The surface that this nanobody covers on the putative ribonuclease VapC43 is formed by helices and their adjoining loops. The helices present leucines and alanines among polar and charged side chains, and one loop adds an arginine. Every structure described here is computed rather than measured, and so is every judgment that an edit strengthens, weakens or preserves binding.

The target sequence is: MSFGIDVNILLYASDRSSPWHEKASAFLQRCAAGSEVFCIAWVTAQSYLRMATHGSIFAQPLSADEAAGNVEALLALPHCRALWEDEGFWEVYR

The starting nanobody is: QVQLVESGGGLVQVGGSLRLSCVVSGSDFSKHENGWYRQAPGKRREMVADIDTVGIKFYAGSVKGRFTISRDNAKKTSYLQMNNVKPEDTGVYYCRLEEEEDYWGQGTQVTVSS

Residues are numbered sequentially along each chain, not by an antibody scheme. At the start, the binder makes most of its contacts through CDR2, while E33 in CDR1 forms a salt bridge with target R16 and framework K64 hydrogen-bonds to the backbone of target Q60 and P61. Each trial edits the best design so far, called the parent.

The first trial combines V54I, G55W and F58W in CDR2. Binder V54 rests against target L28, L74 and L77, G55 grazes target N70 and A73, and F58 lies against target S14, R16 and H21. Together the edits make for a far worse predicted binder, with no reliable placement on the target. All three add bulk, so crowding is plausible, but no single edit can be blamed.

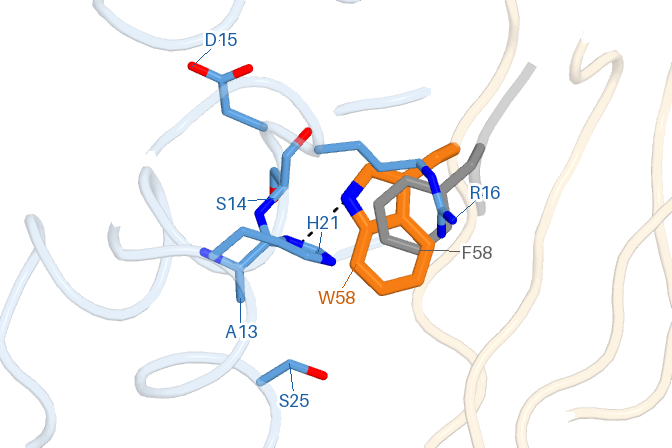
F58W is shown near target S14, R16 and H21, with the old side chain gray, the new one orange and target residues blue. Only one of the repeated predictions is pictured each time, with dashes for its possible hydrogen bonds; the text counts only contacts that most of the models share.

The second trial makes V54F alone, replacing the valine that meets target L28, L74 and L77. Set against the parent, the variant is predicted to be a much weaker binder. No convincing complex emerges. Although phenylalanine is chemically suited to leucines, its rigid ring probably needs more room than this position offers.

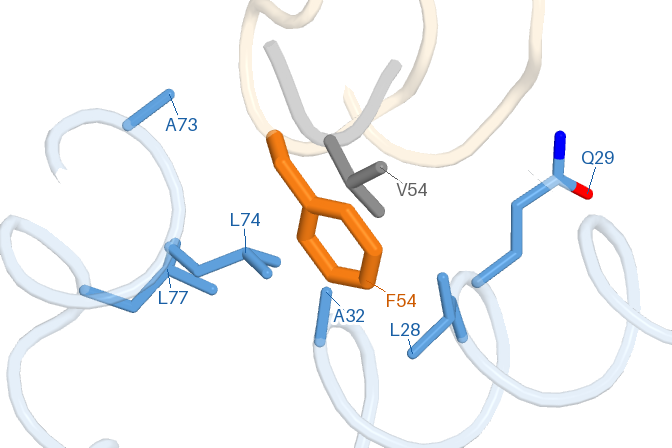
V54F is shown with target L28, Q29, A32, L74 and L77.

The third trial joins D50Y, T53I and I56V in CDR2. Binder D50 forms a salt bridge with target R16, T53 hydrogen-bonds to target Q29, and I56 sits against target A13, N70 and L74. Computationally, this variant binds very unfavorably compared with the parent, and its position on the target is uncertain. Removing a negative partner of the arginine is a likely cost, though it cannot be separated from the other changes.

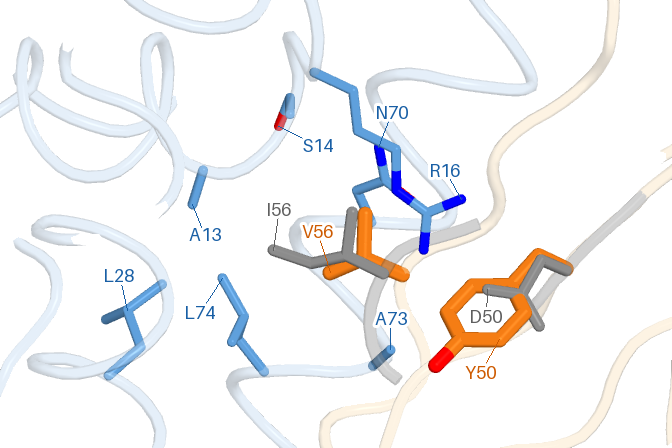
I56V and D50Y are laid onto the parent's pose, near target A13, R16, N70 and L74.

The fourth trial pairs T53N with Y59W. The binder's threonine hydrogen-bonds to target Q29, while its Y59, farther along CDR2, only brushes target E66. Prediction places the pair far below the parent. Asparagine can still hydrogen-bond and tryptophan remains aromatic, so without a dependable model of the complex the loss is unexplained.

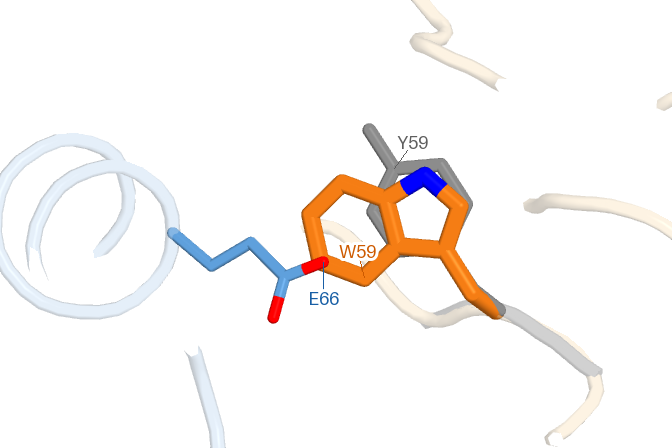
Y59W is laid onto the parent's pose beside target E66.

The fifth trial makes V54I and F58Y, adding a carbon to the valine facing target L28, L74 and L77, and a hydroxyl to the ring facing target S14, R16 and H21. These edits are expected to make for a far worse binder. The variant finds no well-defined docking arrangement. Limited room at binder position 54 would agree with the V54F result, although neither edit is isolated here.

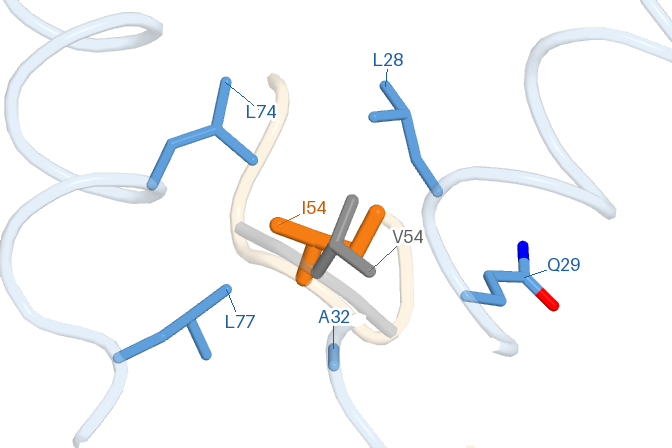
V54I is shown among target L28, Q29, A32, L74 and L77.

The sixth trial makes only F58R, replacing the ring that lies against target S14, R16 and H21. Relative to the parent, the variant is modelled as a much weaker binder, and its contacts cannot be assigned with confidence. Arginine gives up the aromatic face and would bring a positive charge close to target R16, and either effect could account for the loss.

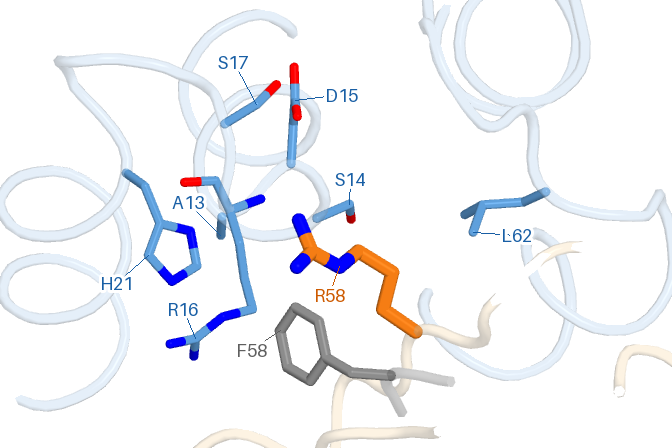
F58R is shown with target S14, D15, R16 and H21.

The seventh trial combines K57P and F58W. Binder K57 makes a backbone hydrogen bond to target N70, and F58 covers target S14, R16 and H21. In the computation, binding compares very unfavorably with the parent's, and no trustworthy pose results. Proline lacks an amide hydrogen and restricts the backbone, which may disturb the bond to N70, while tryptophan may be too large for its site.

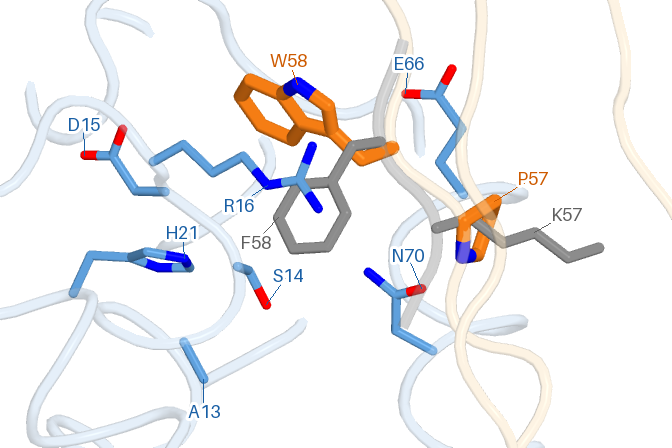
F58W and K57P are laid onto the parent's pose, near target S14, R16, H21 and N70.

The eighth trial brings together V54L, F58W and Y59A. In the parent, V54 meets the target's leucines, F58 meets target S14, R16 and H21, and Y59 lightly touches target E66. Modelling places the variant far below the parent and leaves its orientation unresolved. Enlarging positions 54 and 58 may again spoil the fit, though F58W has appeared only alongside other edits. The starting design is still the parent.

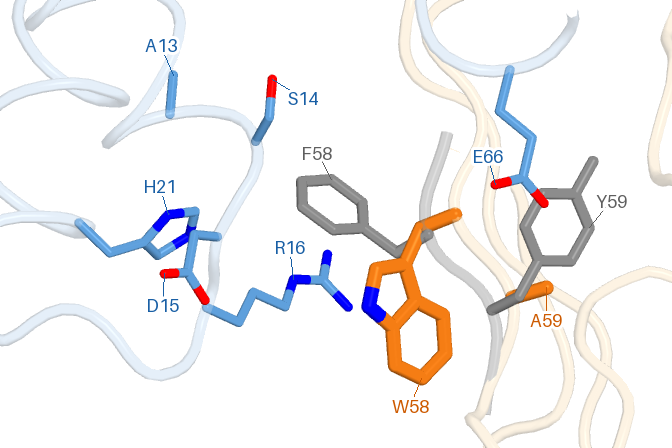
F58W and Y59A are laid onto the parent's pose, near target R16, H21 and E66.

The ninth trial makes I56F, K57T and F58Y. Binder I56 contacts target A13, N70 and L74, K57 has its backbone bond to target N70, and F58 rests on target S14, R16 and H21. The edits make for a better predicted binder, and all three are carried forward.

F56 keeps the isoleucine's contacts and also reaches target L28. T57 preserves the backbone bond, and Y58 retains the ring's packing while adding a hydrogen bond to the backbone of target A13. Elsewhere, binder V54 loses target L77, and K64 loses its bond to target P61. Fuller hydrophobic packing and the new hydrogen bond probably outweigh these losses, though the credit belongs to the set. Since F58Y is accommodated here, suspicion for the fifth trial falls more on V54I.

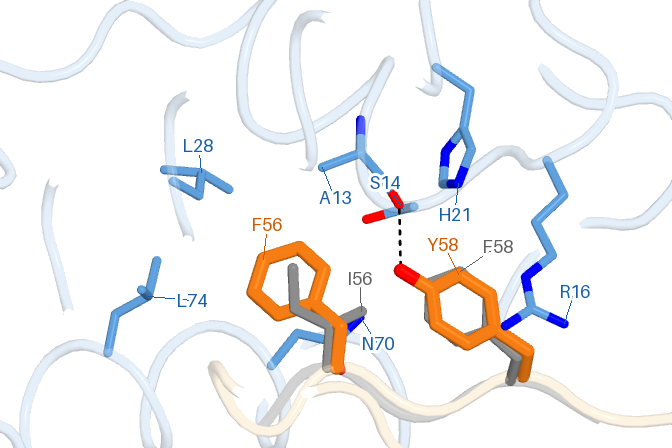
I56F and F58Y are shown with target A13, R16, H21, L28, N70 and L74.

The tenth trial pairs N34V with T53S. Binder N34, in CDR1, has no persistent contact with the target, and T53 now only skims target Q29. Set against the parent, the variant is predicted to be a stronger binder, and it becomes the new parent. V34 likewise makes no lasting contact and S53 still skims Q29, but binder K64 regains its hydrogen bond to the backbone of target P61. Contacts at the edited positions do not explain the gain, which may come indirectly from how the loops sit.

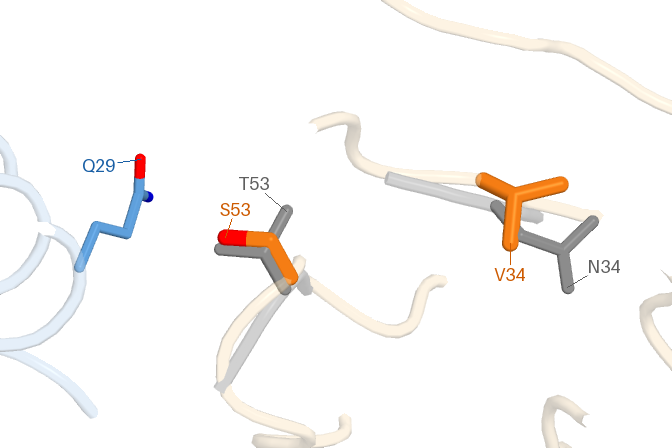
T53S and N34V are shown with target Q29.

The eleventh trial makes Y59R alone, at a tyrosine that in this parent leans against target E66. Computationally, the variant binds favorably compared with the parent, and the edit is kept. R59 forms a salt bridge with E66. A long, positively charged side chain probably complements the carboxylate better than a neutral ring does.

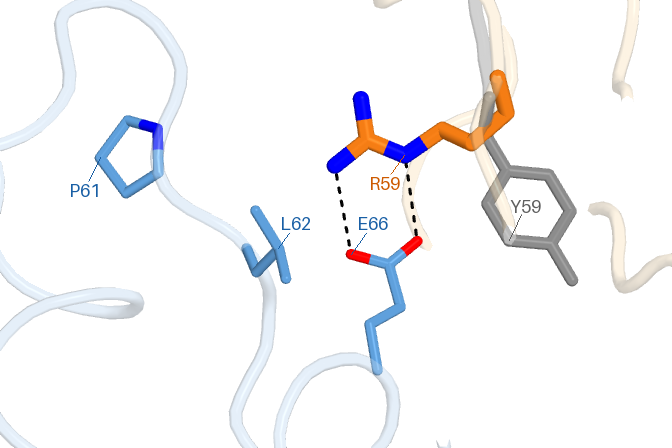
Y59R is shown beside target P61, L62 and E66.

The twelfth trial makes F56G, at the ring that contacts target A13, L28, N70 and L74. Prediction places this edit far below the parent, with no credible bound arrangement. Glycine leaves nothing to cover the hydrophobic patch and may also loosen CDR2, which suggests that the side chain at this position anchors the interface.

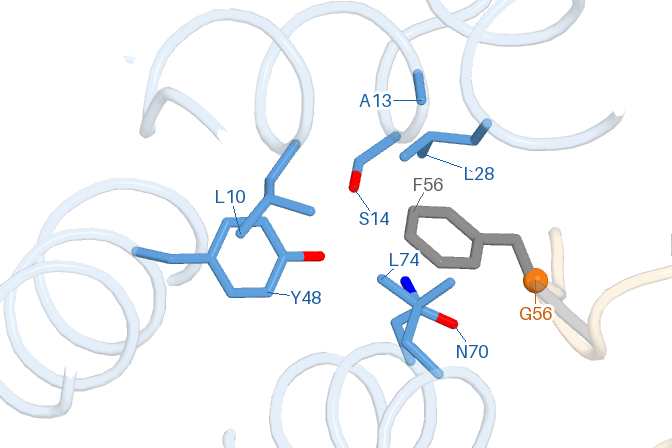
F56G is laid onto the parent's pose, near target A13, L28, N70 and L74.

The thirteenth trial combines S53E, F56L and R59P. Binder S53 grazes target Q29, F56 spans target A13, L28, N70 and L74, and R59 pairs with target E66. The combination makes for a far worse binder in the model, and the nanobody shifts on the target. E53 gains a hydrogen bond to Q29, but L56 does not reach L28 and P59 hardly meets E66. The new bond apparently cannot compensate for the lost packing and salt bridge.

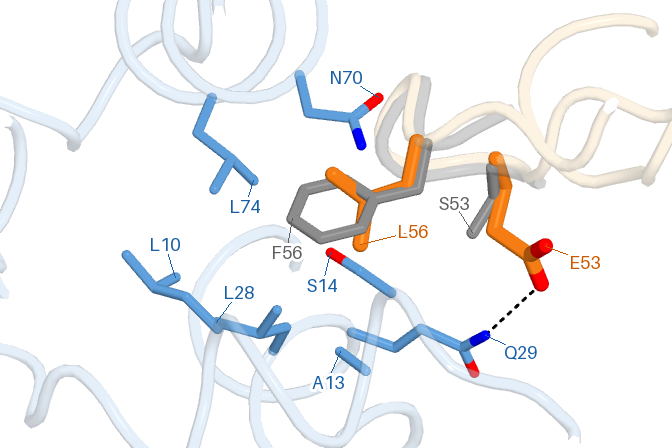
F56L and S53E are shown with target A13, L28, Q29, N70 and L74.

The fourteenth trial makes S53T, F56I and R59Y, restoring the starting residues where the parent brushes target Q29, covers the patch around target L28 and bridges to target E66. The variant is expected to be a much weaker binder than the parent, and it has no reliable pose. The likely costs are the ring at 56 and the charge at 59, for which the retained V34, T57 and Y58 seem unable to make up.

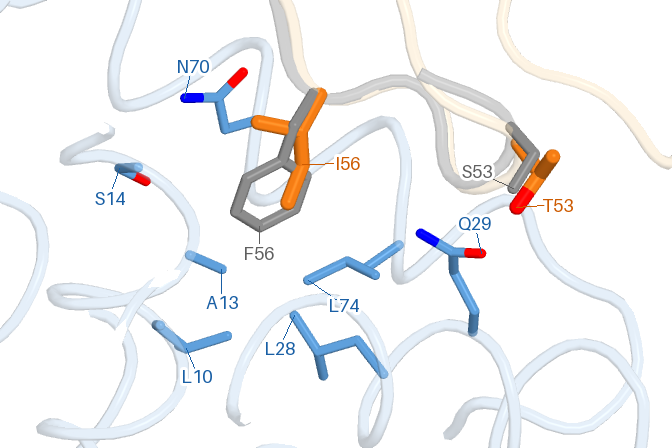
F56I and S53T are shown with target A13, L28, Q29, N70 and L74.

The fifteenth trial pairs V54T with F56Y. Binder V54 now rests against target Q29 and A32, and F56 against target A13, L28, N70 and L74. Computed binding compares very unfavorably with the parent's, and the complex is too uncertain to read. Each edit brings a hydroxyl to a largely nonpolar contact, where it may shed water without finding a hydrogen-bond partner. Their separate effects are unknown.

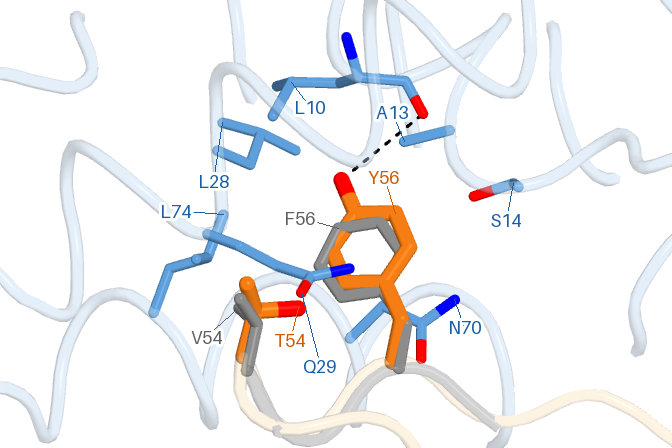
F56Y and V54T are shown near target L10, A13, L28, Q29 and L74.

The sixteenth trial makes F56L by itself, replacing the ring that touches target A13, L28, N70 and L74. Modelling places it far below the parent. L56 loses L28 while keeping the other contacts, just the set that isoleucine had at the start. Hydrophobicity alone therefore seems insufficient, and the reach and flat shape of phenylalanine probably matter.

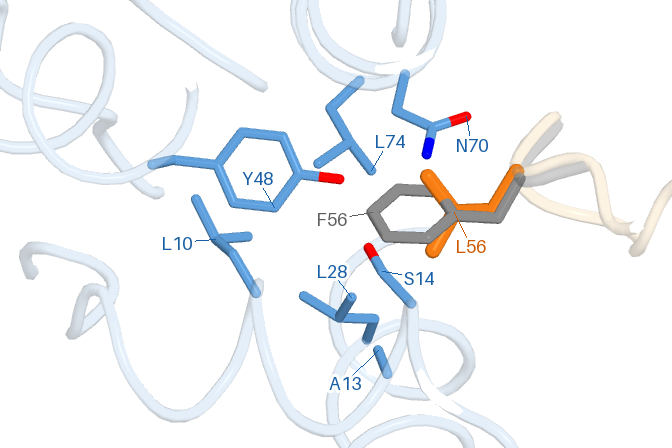
F56L is shown among target L10, A13, L28, Y48, N70 and L74.

The best design overall comes from the eleventh trial and carries N34V, T53S, I56F, K57T, F58Y and Y59R. It is predicted to bind far better than the starting nanobody, through a confidently modelled interface.

Its sequence is: QVQLVESGGGLVQVGGSLRLSCVVSGSDFSKHEVGWYRQAPGKRREMVADIDSVGFTYRAGSVKGRFTISRDNAKKTSYLQMNNVKPEDTGVYYCRLEEEEDYWGQGTQVTVSS

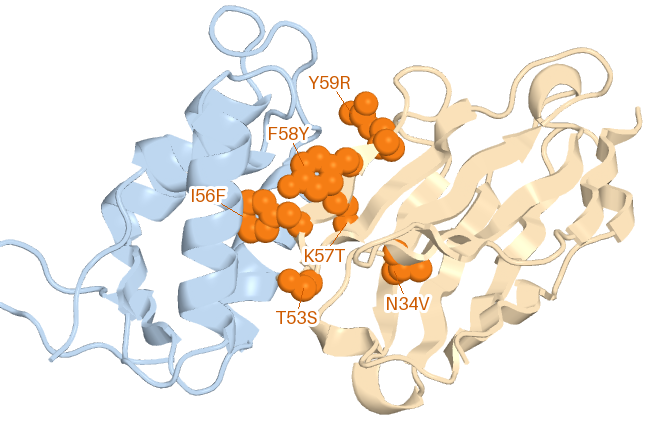
The whole final complex is shown with the target pale blue, the binder pale orange and side chains that differ from the start as orange spheres.

The predictions favor a binder that centers CDR2 on the target's hydrophobic patch and matches the charges around it. Binder position 56 is best served by phenylalanine, which reaches target L28 as well as A13, N70 and L74. Position 58 suits an aromatic ring, with tyrosine also bonding to the backbone of target A13, and position 59 suits arginine opposite target E66. The favored design keeps a compact valine at 54, acidic E33 and D50 against target R16, the backbone bond from position 57 to target N70, and the bond from K64 to target P61. V34 and S53 help as a pair, for reasons that remain unclear.

The predictions most clearly disfavor phenylalanine at binder position 54, glycine or leucine at 56, and arginine at 58. On the weaker evidence of combined edits, they also argue against other replacements of V54, tyrosine at 56, tryptophan at 55 or 58, proline at 57 or 59, and removing the charge of D50.